The target is a nuclear transport factor 2 family protein from Congregibacter sp.: MSNADSHLEVAKRFLNALNNNDGDEVRAVYHPDATIWHSFHPGGYQSIDDNVKTLNWMHRKLPKLSYNIVRLESLADGYLQQHVLRGEMEDGTAVELYACAICTVKDGRIHKLEEYLDPSQVAALQN

The starting binder is a nanobody, numbered sequentially along its chain: QVQLQESGGGLVQPGGSLRLSCAASGLIFSTATLSWYRQAPGKERELVATTGLLPPDTQYADSVKGRFTISRDNAKNTVSLQMNSLKPEDTAVYYCNLAYTSGFRTKQYWGQGTQVTVSS

This is the structural model for those sequences.
């Protein structure tokens, strides 16, 4: 298995965990000292536990939430993922959140996650 | 043009409480990360509390966990810091900070600060 193949396997494992709201699998895919950063909270890093809590909240807020890949590319030390997070609020309003994530892989786990999206896309969910 | 104005500081006895408030003007408040920093005489400015956009979205300095609570009200364009069980070590100028991402850059805005003094 090439390094590129192993990076994309990590990305797909993580994606599957996110889509299934599988917090235990999310924790297993992260390296224990992973750093998690989002453009909608640029001044801070998110803990792995809080990342799982945010995922749980997102699934409650958006029933049938799914991560839909637009592009997934291996990088020298990780991968780049472009996706659309699609869901539907309780009132039937469709939601699409466009994001790009750059991840570093270490020891077969995500060591660094940097997610870029327009903060206005997530602010609307706070209703 | 973003402007931040803090209020609610003052003199309080150890064990007392204060509530700081920061009023912001500008269209970006609901998409911003909002924070309180403090600076004691002779010390570097330190992060006290921060709040972002998605739960769980708050983080606190270890020295204030369980005593301070940050909250935001997007309808009123305000961020607040409830400070309970105050200690002399909490004496500082407290600053409101607003940060948001525009493109790939983070812009920050600072208030002028409000003095909190905890003493017998």
């Amino acid at each position: 298995m090439s390094n590129a193949d192993s990076h994309l396997e990590v990305a797909k494992r993580f994606l599957n965990a996110l889509n299934n709201n599988d917090g235990d699998e999310v924790r297993a895919v992260y390296h224990p000292d992973a750093t998690i950063w989002h453009s909608f909270h640029p001044g801070g890093y998110q803990s792995i536990d809080d990342n799982v809590k945010t995922l749980n909240w997102m699934h409650r807020k958006l029933p049938k939430l799914s991560y839909n890949i637009v592009r997934l590319e291996s990088l020298a030390d990780g991968y780049l993922q472009q996706h659309v997070l699609r869901g539907e609020m309780e009132d039937g309003t469709a939601v699409e959140l466009y994001a790009c994530a750059i991840c570093t892989v270490k020891d077969g786990r995500i060591h660094k996650l940097e997610e870029y999206l327009d903060p206005s896309q997530v602010a609307a969910l706070q209703n | 043009q973003v402007q931040l104005q803090e209020s609610g500081g003052g003199l309080v006895q150890p064990g007392g409480s204060l509530r700081l408030s920061c009023a912001a003007s500008g269209l970006i408040f609901s998409t911003a990360t909002l924070s309180w920093y403090r600076q004691a005489p002779g010390k570097e400015r330190e992060l006290v509390a921060t709040t972002g956009l998605l739960p769980p979205d708050t983080q606190y300095a270890d020295s204030v966990k369980g005593r301070f609570t940050i909250s935001r009200d997007n309808a009123k364009n305000t961020v607040s810091l409830q400070m309970n069980s105050l200690k002399p070590e909490d004496t500082a100028v407290y600053y409101c900070n607003l940060a948001y991402t525009s493109g790939f850059r983070t812009k920050q805005y600072w208030g002028q600060g409000t003095q909190v003094t905890v003493s017998s």

All structures and all effects of sequence changes are computed predictions, not measurements.

The first step changes binder proline 56 to tyrosine in CDR2. The proline rests against Asp50, Lys53 and Thr54 of a target helix. With tyrosine present, the binder's hold is predicted to tighten, and this design becomes the parent for the next comparison. Tyr56 still lies against Asp50 and Lys53, and its backbone hydrogen bonds to target Gln46. Binder Thr50 and Gly52 gain contacts with target His41, so a better seated CDR2 may outweigh some lost CDR3 packing.

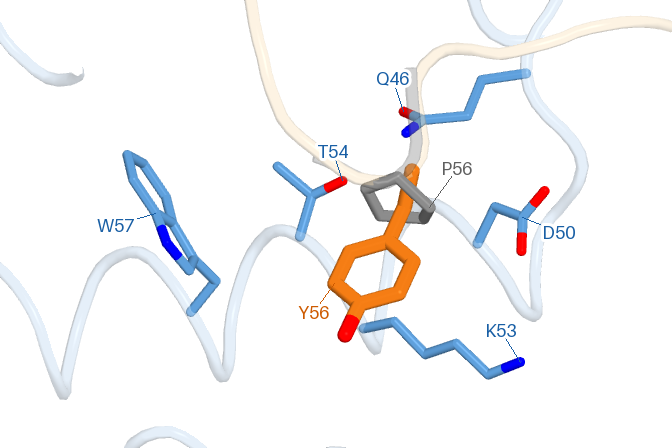
Proline 56 (gray) to tyrosine (orange), with target residues including Gln46, Asp50 and Lys53 in blue. The close-ups each come from a single predicted structure, whose polar contacts are dashed; the discussion ignores those that don't recur across predictions.

The next replacement is threonine 101 to asparagine, at a CDR3 position with no consistent target contact. The predicted outcome is essentially no change, and the parent stays. Asn101 hydrogen bonds to the backbone of target Ser39 and His41, but the binder shifts, and its Thr33 and Thr50 lose contacts with His41. Gains and losses probably cancel.

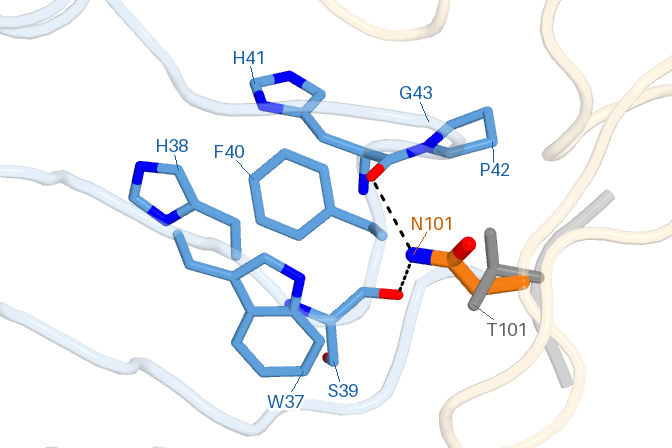
Threonine 101 to asparagine near target Ser39, His41 and Pro42, with the parent laid onto the new pose.

Binder Leu53, in CDR2, sits against a nonpolar patch of target Phe40, Pro119 and Val122, with its backbone bonded to target Gln126. Changing leucine 53 to tyrosine greatly reduces predicted affinity and is not kept. No reliable pose emerges to explain this, though burying a hydroxyl in that patch could be costly.

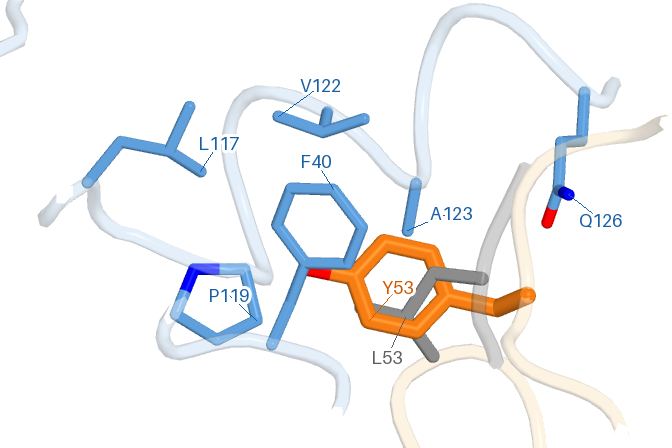
Leucine 53 to tyrosine, with target Phe40, Pro119, Val122 and Gln126.

Three CDR2 replacements come together: glycine 52 to methionine, leucine 54 to arginine and tyrosine 56 to valine. The backbone of Gly52 bonds to target His41, Leu54 touches a largely nonpolar target surface including Phe40, Trp57 and Val122, and Tyr56 meets target Gln46, Asp50 and Lys53. Taken as a whole, the variant is expected to bind far less tightly than the parent, which stands. It cannot be placed with confidence. A charge on that nonpolar surface is one possible cause, but the three effects cannot be separated.

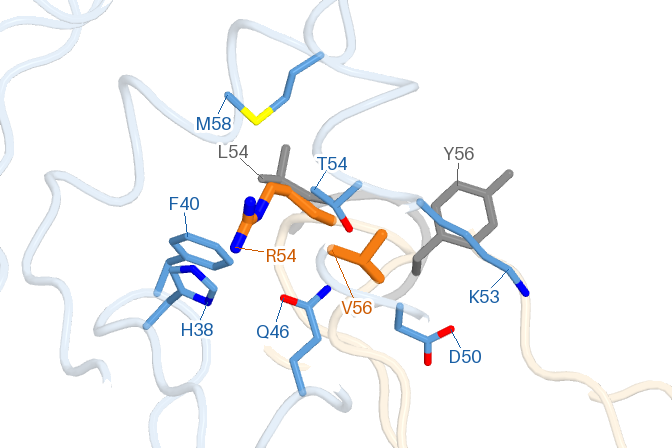
Leucine 54 to arginine and tyrosine 56 to valine, laid onto the parent's pose near target Phe40, Asp50 and Lys53.

Binder Thr51, also in CDR2, only grazes target His41. In the mutant threonine 51 to tyrosine, predicted binding is sharply diminished, and the parent is retained. The pose is uncertain, and so slight a contact does not explain the loss; the bulky ring may disturb the loop itself.

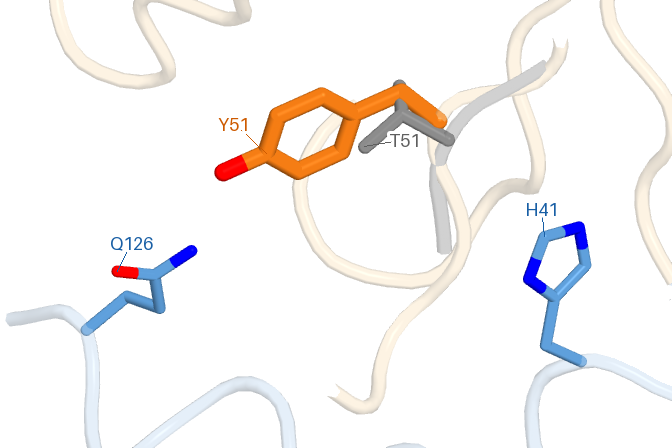
Threonine 51 to tyrosine, laid onto the parent's pose with target His41 and Gln126.

The next step takes binder proline 55 to glycine. This CDR2 proline leans on target Trp57 and Gln126, and its backbone bonds to target Thr54. With glycine present, the modelled hold loosens greatly, so proline stays. No dependable pose is found. Glycine removes both a packing surface and a restraint on the backbone, and either could matter.

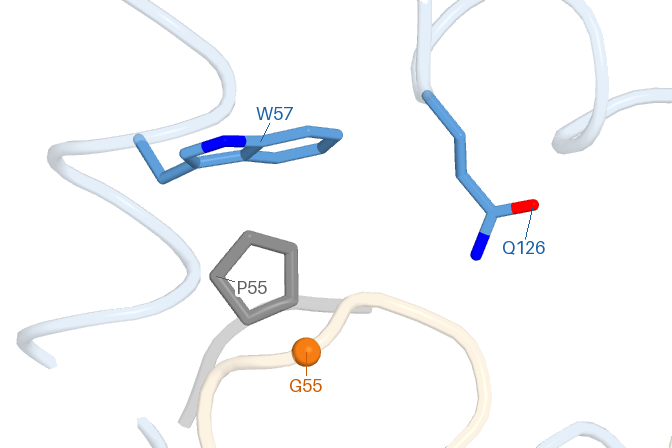
Proline 55 to glycine, with target Trp57 and Gln126.

CDR2 now receives leucine 53 to phenylalanine, leucine 54 to isoleucine and aspartate 57 to tyrosine. The leucines cover the target surface around Phe40 and Val122, while the aspartate touches and hydrogen bonds to target His41. The predicted outcome is a large improvement, and all three pass into the new parent.

Phe53 keeps the leucine's contacts and also packs against target Gln126, whereas Ile54 retains only target Trp57. Binder Tyr57 spreads across target His38, Phe40, His41, Gln46 and Thr54, hydrogen bonding to His38 and, through its backbone, to His41. A ring with a polar tip plausibly suits this mixed aromatic and polar surface, although this step alone cannot divide the credit.

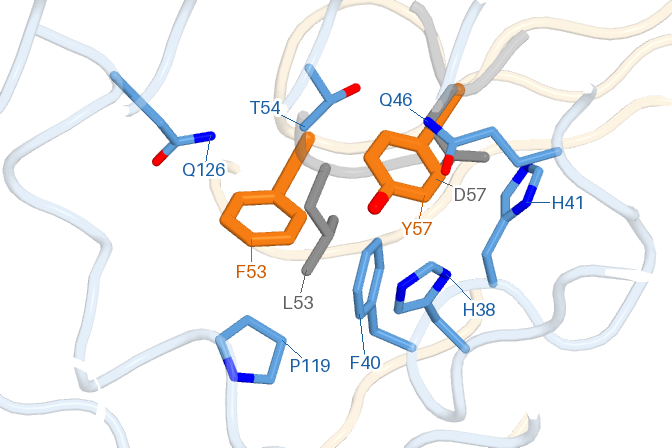
Leucine 53 to phenylalanine and aspartate 57 to tyrosine, with target His38, Phe40, His41 and Gln126.

The following variant combines isoleucine 54 to valine, tyrosine 57 to arginine and phenylalanine 104 to valine. In the parent, Ile54 touches target Trp57, Tyr57 covers the surface around target His38 and His41, and Phe104 of CDR3 meets target Tyr116 and Leu117. These substitutions greatly reduce predicted affinity and are dropped. Without a trustworthy pose the cause stays open, though losing two interface rings may contribute.

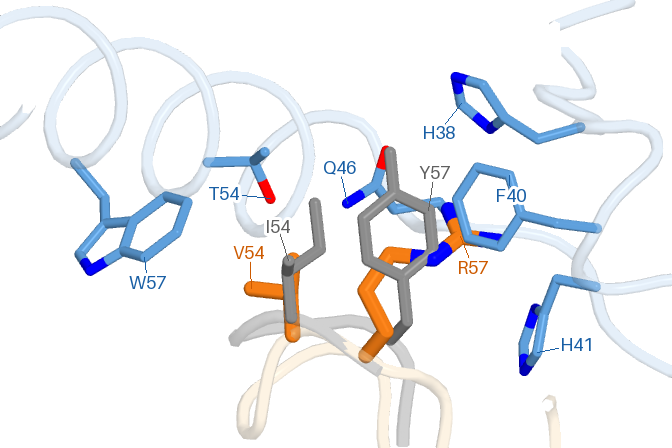
Tyrosine 57 to arginine and isoleucine 54 to valine, laid onto the parent's pose near target His38, His41 and Trp57.

Another combination is threonine 33 to tyrosine, isoleucine 54 to leucine and phenylalanine 104 to leucine. Thr33, in CDR1, bonds to the backbone of target Phe40 and rests on His41; the other two touch target Trp57 and the Tyr116 region, respectively. Taken together, the replacements are expected to make binding far weaker, and none is kept. The binder cannot be reliably positioned. Since earlier designs accommodate Leu54, crowding at position 33 or loss of the ring at 104 seems a likelier cause.

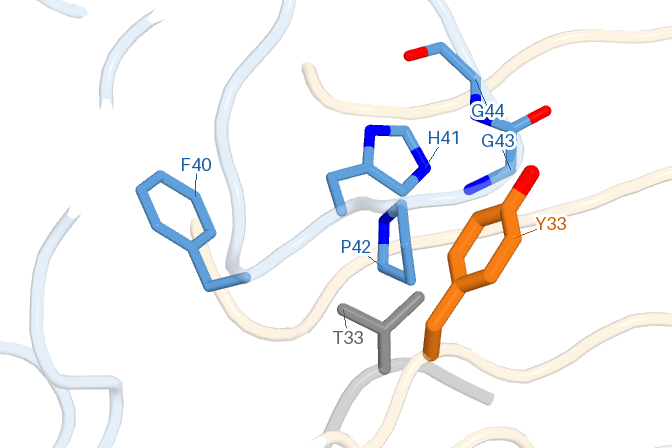
Threonine 33 to tyrosine beside the target loop from Phe40 to Gly44.

The same binder position, beside target Phe40 and His41, next changes on its own. In the mutant threonine 33 to serine, predicted binding is enhanced, giving a new parent. Ser33 preserves the threonine's contacts and adds a hydrogen bond to His41, while binder Thr50 loses its bond to that histidine and binder Gln59 reaches target Gly44. Removing the methyl group may let the hydroxyl fit the loop better.

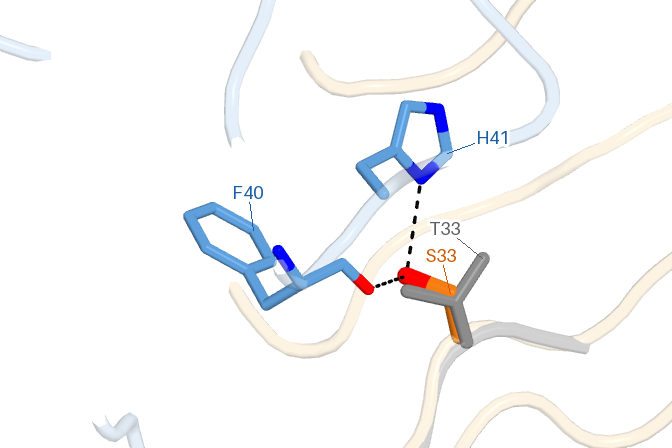
Threonine 33 to serine, with target Phe40 and His41.

Threonine 101 to asparagine returns, now in a parent whose Thr101 lies against target Phe40 and Pro119. With asparagine present, the hold is predicted to loosen, so threonine remains. Asn101 touches target Ser39 instead, and binder Ser33 loses its bond to the Phe40 backbone. A once neutral replacement probably carries a cost because there is now useful packing to lose.

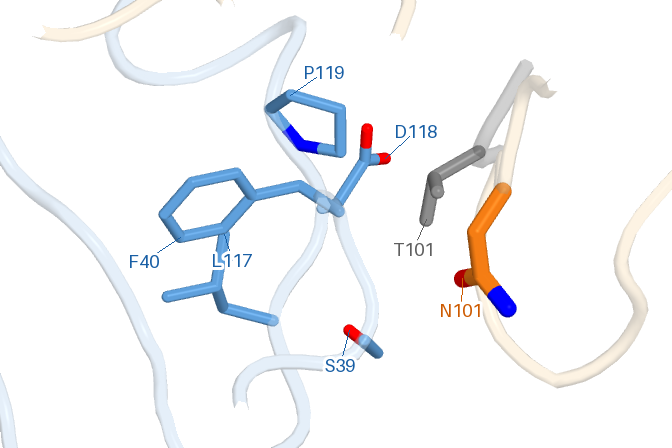
Threonine 101 to asparagine, with target Ser39, Phe40 and Pro119.

A reversion follows, binder tyrosine 57 to aspartate, where the ring spans target His38, Phe40, His41, Gln46 and Thr54. The computed outcome for binding is a decline, and the parent stands. Asp57 reaches only His41, and binder Ser33 and Gln59 lose hydrogen bonds to that target loop. This isolated change supports a contribution from Tyr57 itself, probably through its broad coverage.

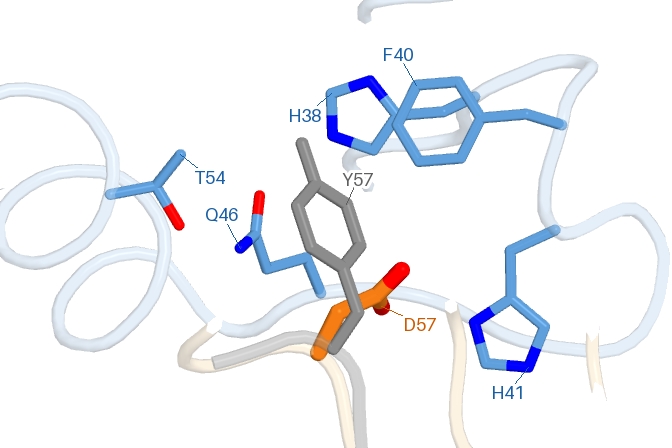
Tyrosine 57 to aspartate, with target His38, Phe40, His41, Gln46 and Thr54.

Binder Ala32, in CDR1, makes no lasting contact with the target. The substitution of alanine 32 to tyrosine greatly reduces predicted affinity and is discarded. Tyr32 makes no lasting contact either, but its neighbors suffer: Ser30 loses its bond to target Gln126, and Ser33 parts from target His41. The ring may distort CDR1 at a cost that new CDR3 contacts cannot repay.

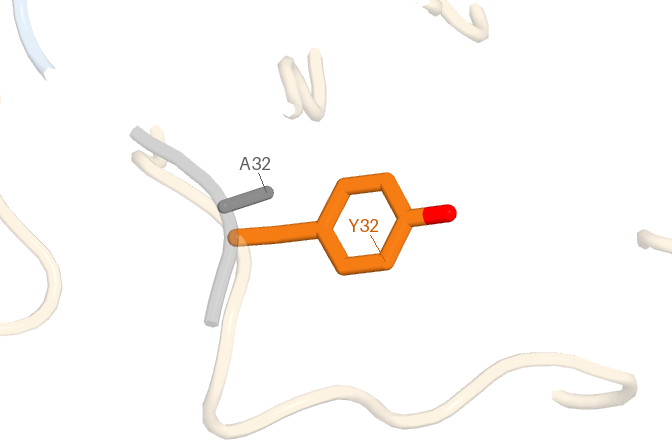
Alanine 32 to tyrosine, with no target residue close enough to draw.

The next step joins phenylalanine 53 to leucine, isoleucine 54 to leucine and threonine 101 to asparagine. Binder Phe53 and Thr101 share target Phe40 and Pro119, while Ile54 touches target Trp57. As a whole, the variant is expected to bind far less tightly, and the parent is kept. Leu53 lacks the ring's packing against Pro119 and Gln126, and Asn101 leaves Phe40, although Leu54 gains it. Binder Gly103 and Thr106 also lose hydrogen bonds. The decline exceeds that with Asn101 alone, suggesting that the CDR2 pair matters too.

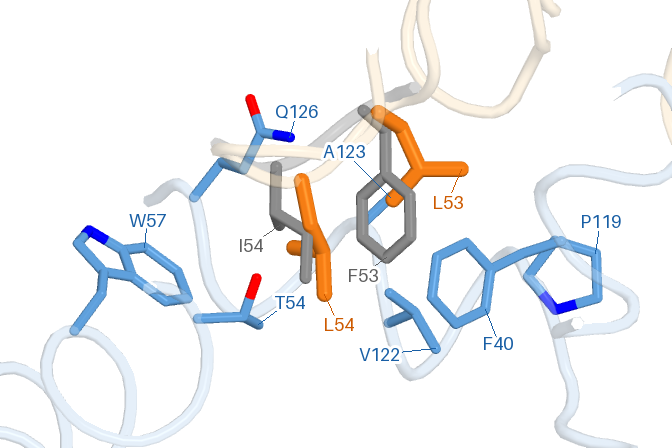
Phenylalanine 53 to leucine and isoleucine 54 to leucine, with target Phe40, Trp57, Pro119 and Val122.

Binder Phe104 lies against target Cys100 and Tyr116, both in strands, and the adjoining Leu117. In the mutant phenylalanine 104 to arginine, modelled binding is diminished, so phenylalanine stays. Arg104 finds no stable partner, probably because a flexible, charged side chain matches this largely nonpolar patch poorly.

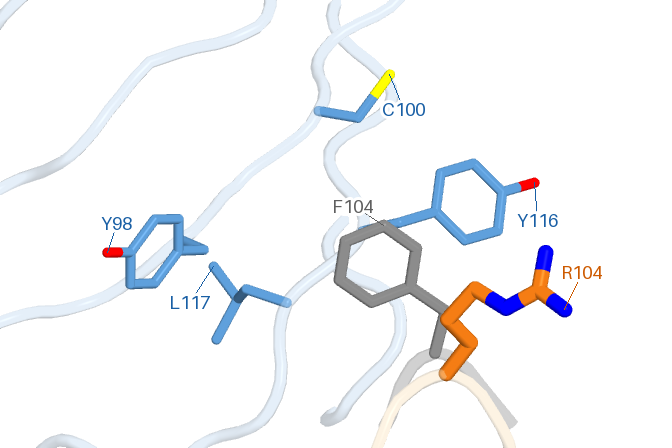
Phenylalanine 104 to arginine, with target Tyr98, Cys100, Tyr116 and Leu117.

Phenylalanine 53 to leucine and threonine 101 to asparagine now accompany threonine 58 to isoleucine. The first two positions contact target Phe40 and Pro119, while Thr58 of CDR2 has no regular target partner. With all three present, the predicted hold loosens greatly, and the parent stands. The binder shifts: Leu53 stays on the nonpolar patch, Asn101 moves to target Ser39 and Pro42, and Ile58 remains out of contact. CDR1 loses contacts with target His41, Ala123 and Gln126, which may explain the decline, though no single replacement can be blamed.

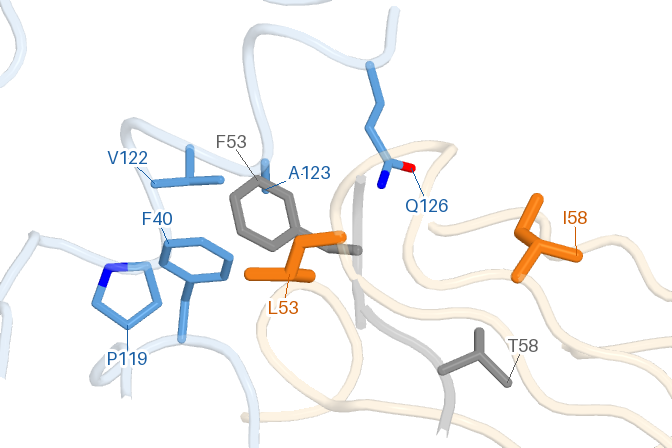
Phenylalanine 53 to leucine and threonine 58 to isoleucine, with target Phe40, Pro119, Val122 and Gln126.

The best design overall carries Ser33, Phe53, Ile54, Tyr56 and Tyr57, and is predicted to bind far better than the start: QVQLQESGGGLVQPGGSLRLSCAASGLIFSTASLSWYRQAPGKERELVATTGFIPYYTQYADSVKGRFTISRDNAKNTVSLQMNSLKPEDTAVYYCNLAYTSGFRTKQYWGQGTQVTVSS

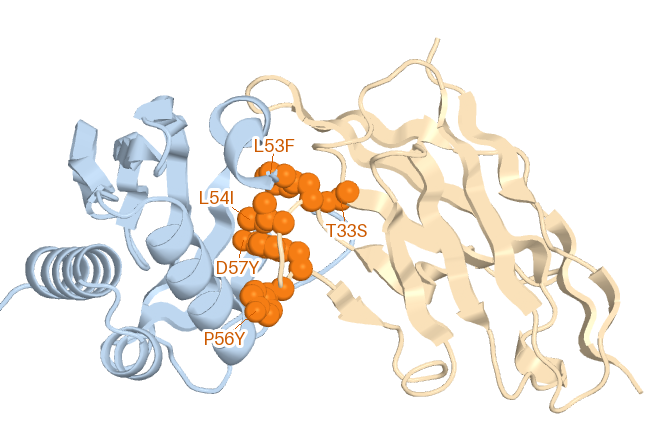
The final complex, with the target pale blue, the binder pale orange and side chains that differ from the start as orange spheres.

Against this target, the predictions favor an interface built around an aromatic CDR2. Binder position 53 suits phenylalanine against target Phe40, Pro119 and Val122, with isoleucine beside it on target Trp57, although neither replacement is tested alone. Proline at 55 appears to support the loop, tyrosine at 56 lies along the target helix, and tyrosine at 57 supplies both packing and hydrogen bonds around target His38 and His41. Elsewhere in the binder, the predictions favor a small hydroxyl side chain at 33, threonine at 101 once it packs against the target, and a nonpolar ring at 104. They disfavor tyrosine at 53, glycine at 55, aspartate at 57, arginine at 104, and bulky rings at 32 and 51, positions that scarcely meet the target but probably shape the loops that do.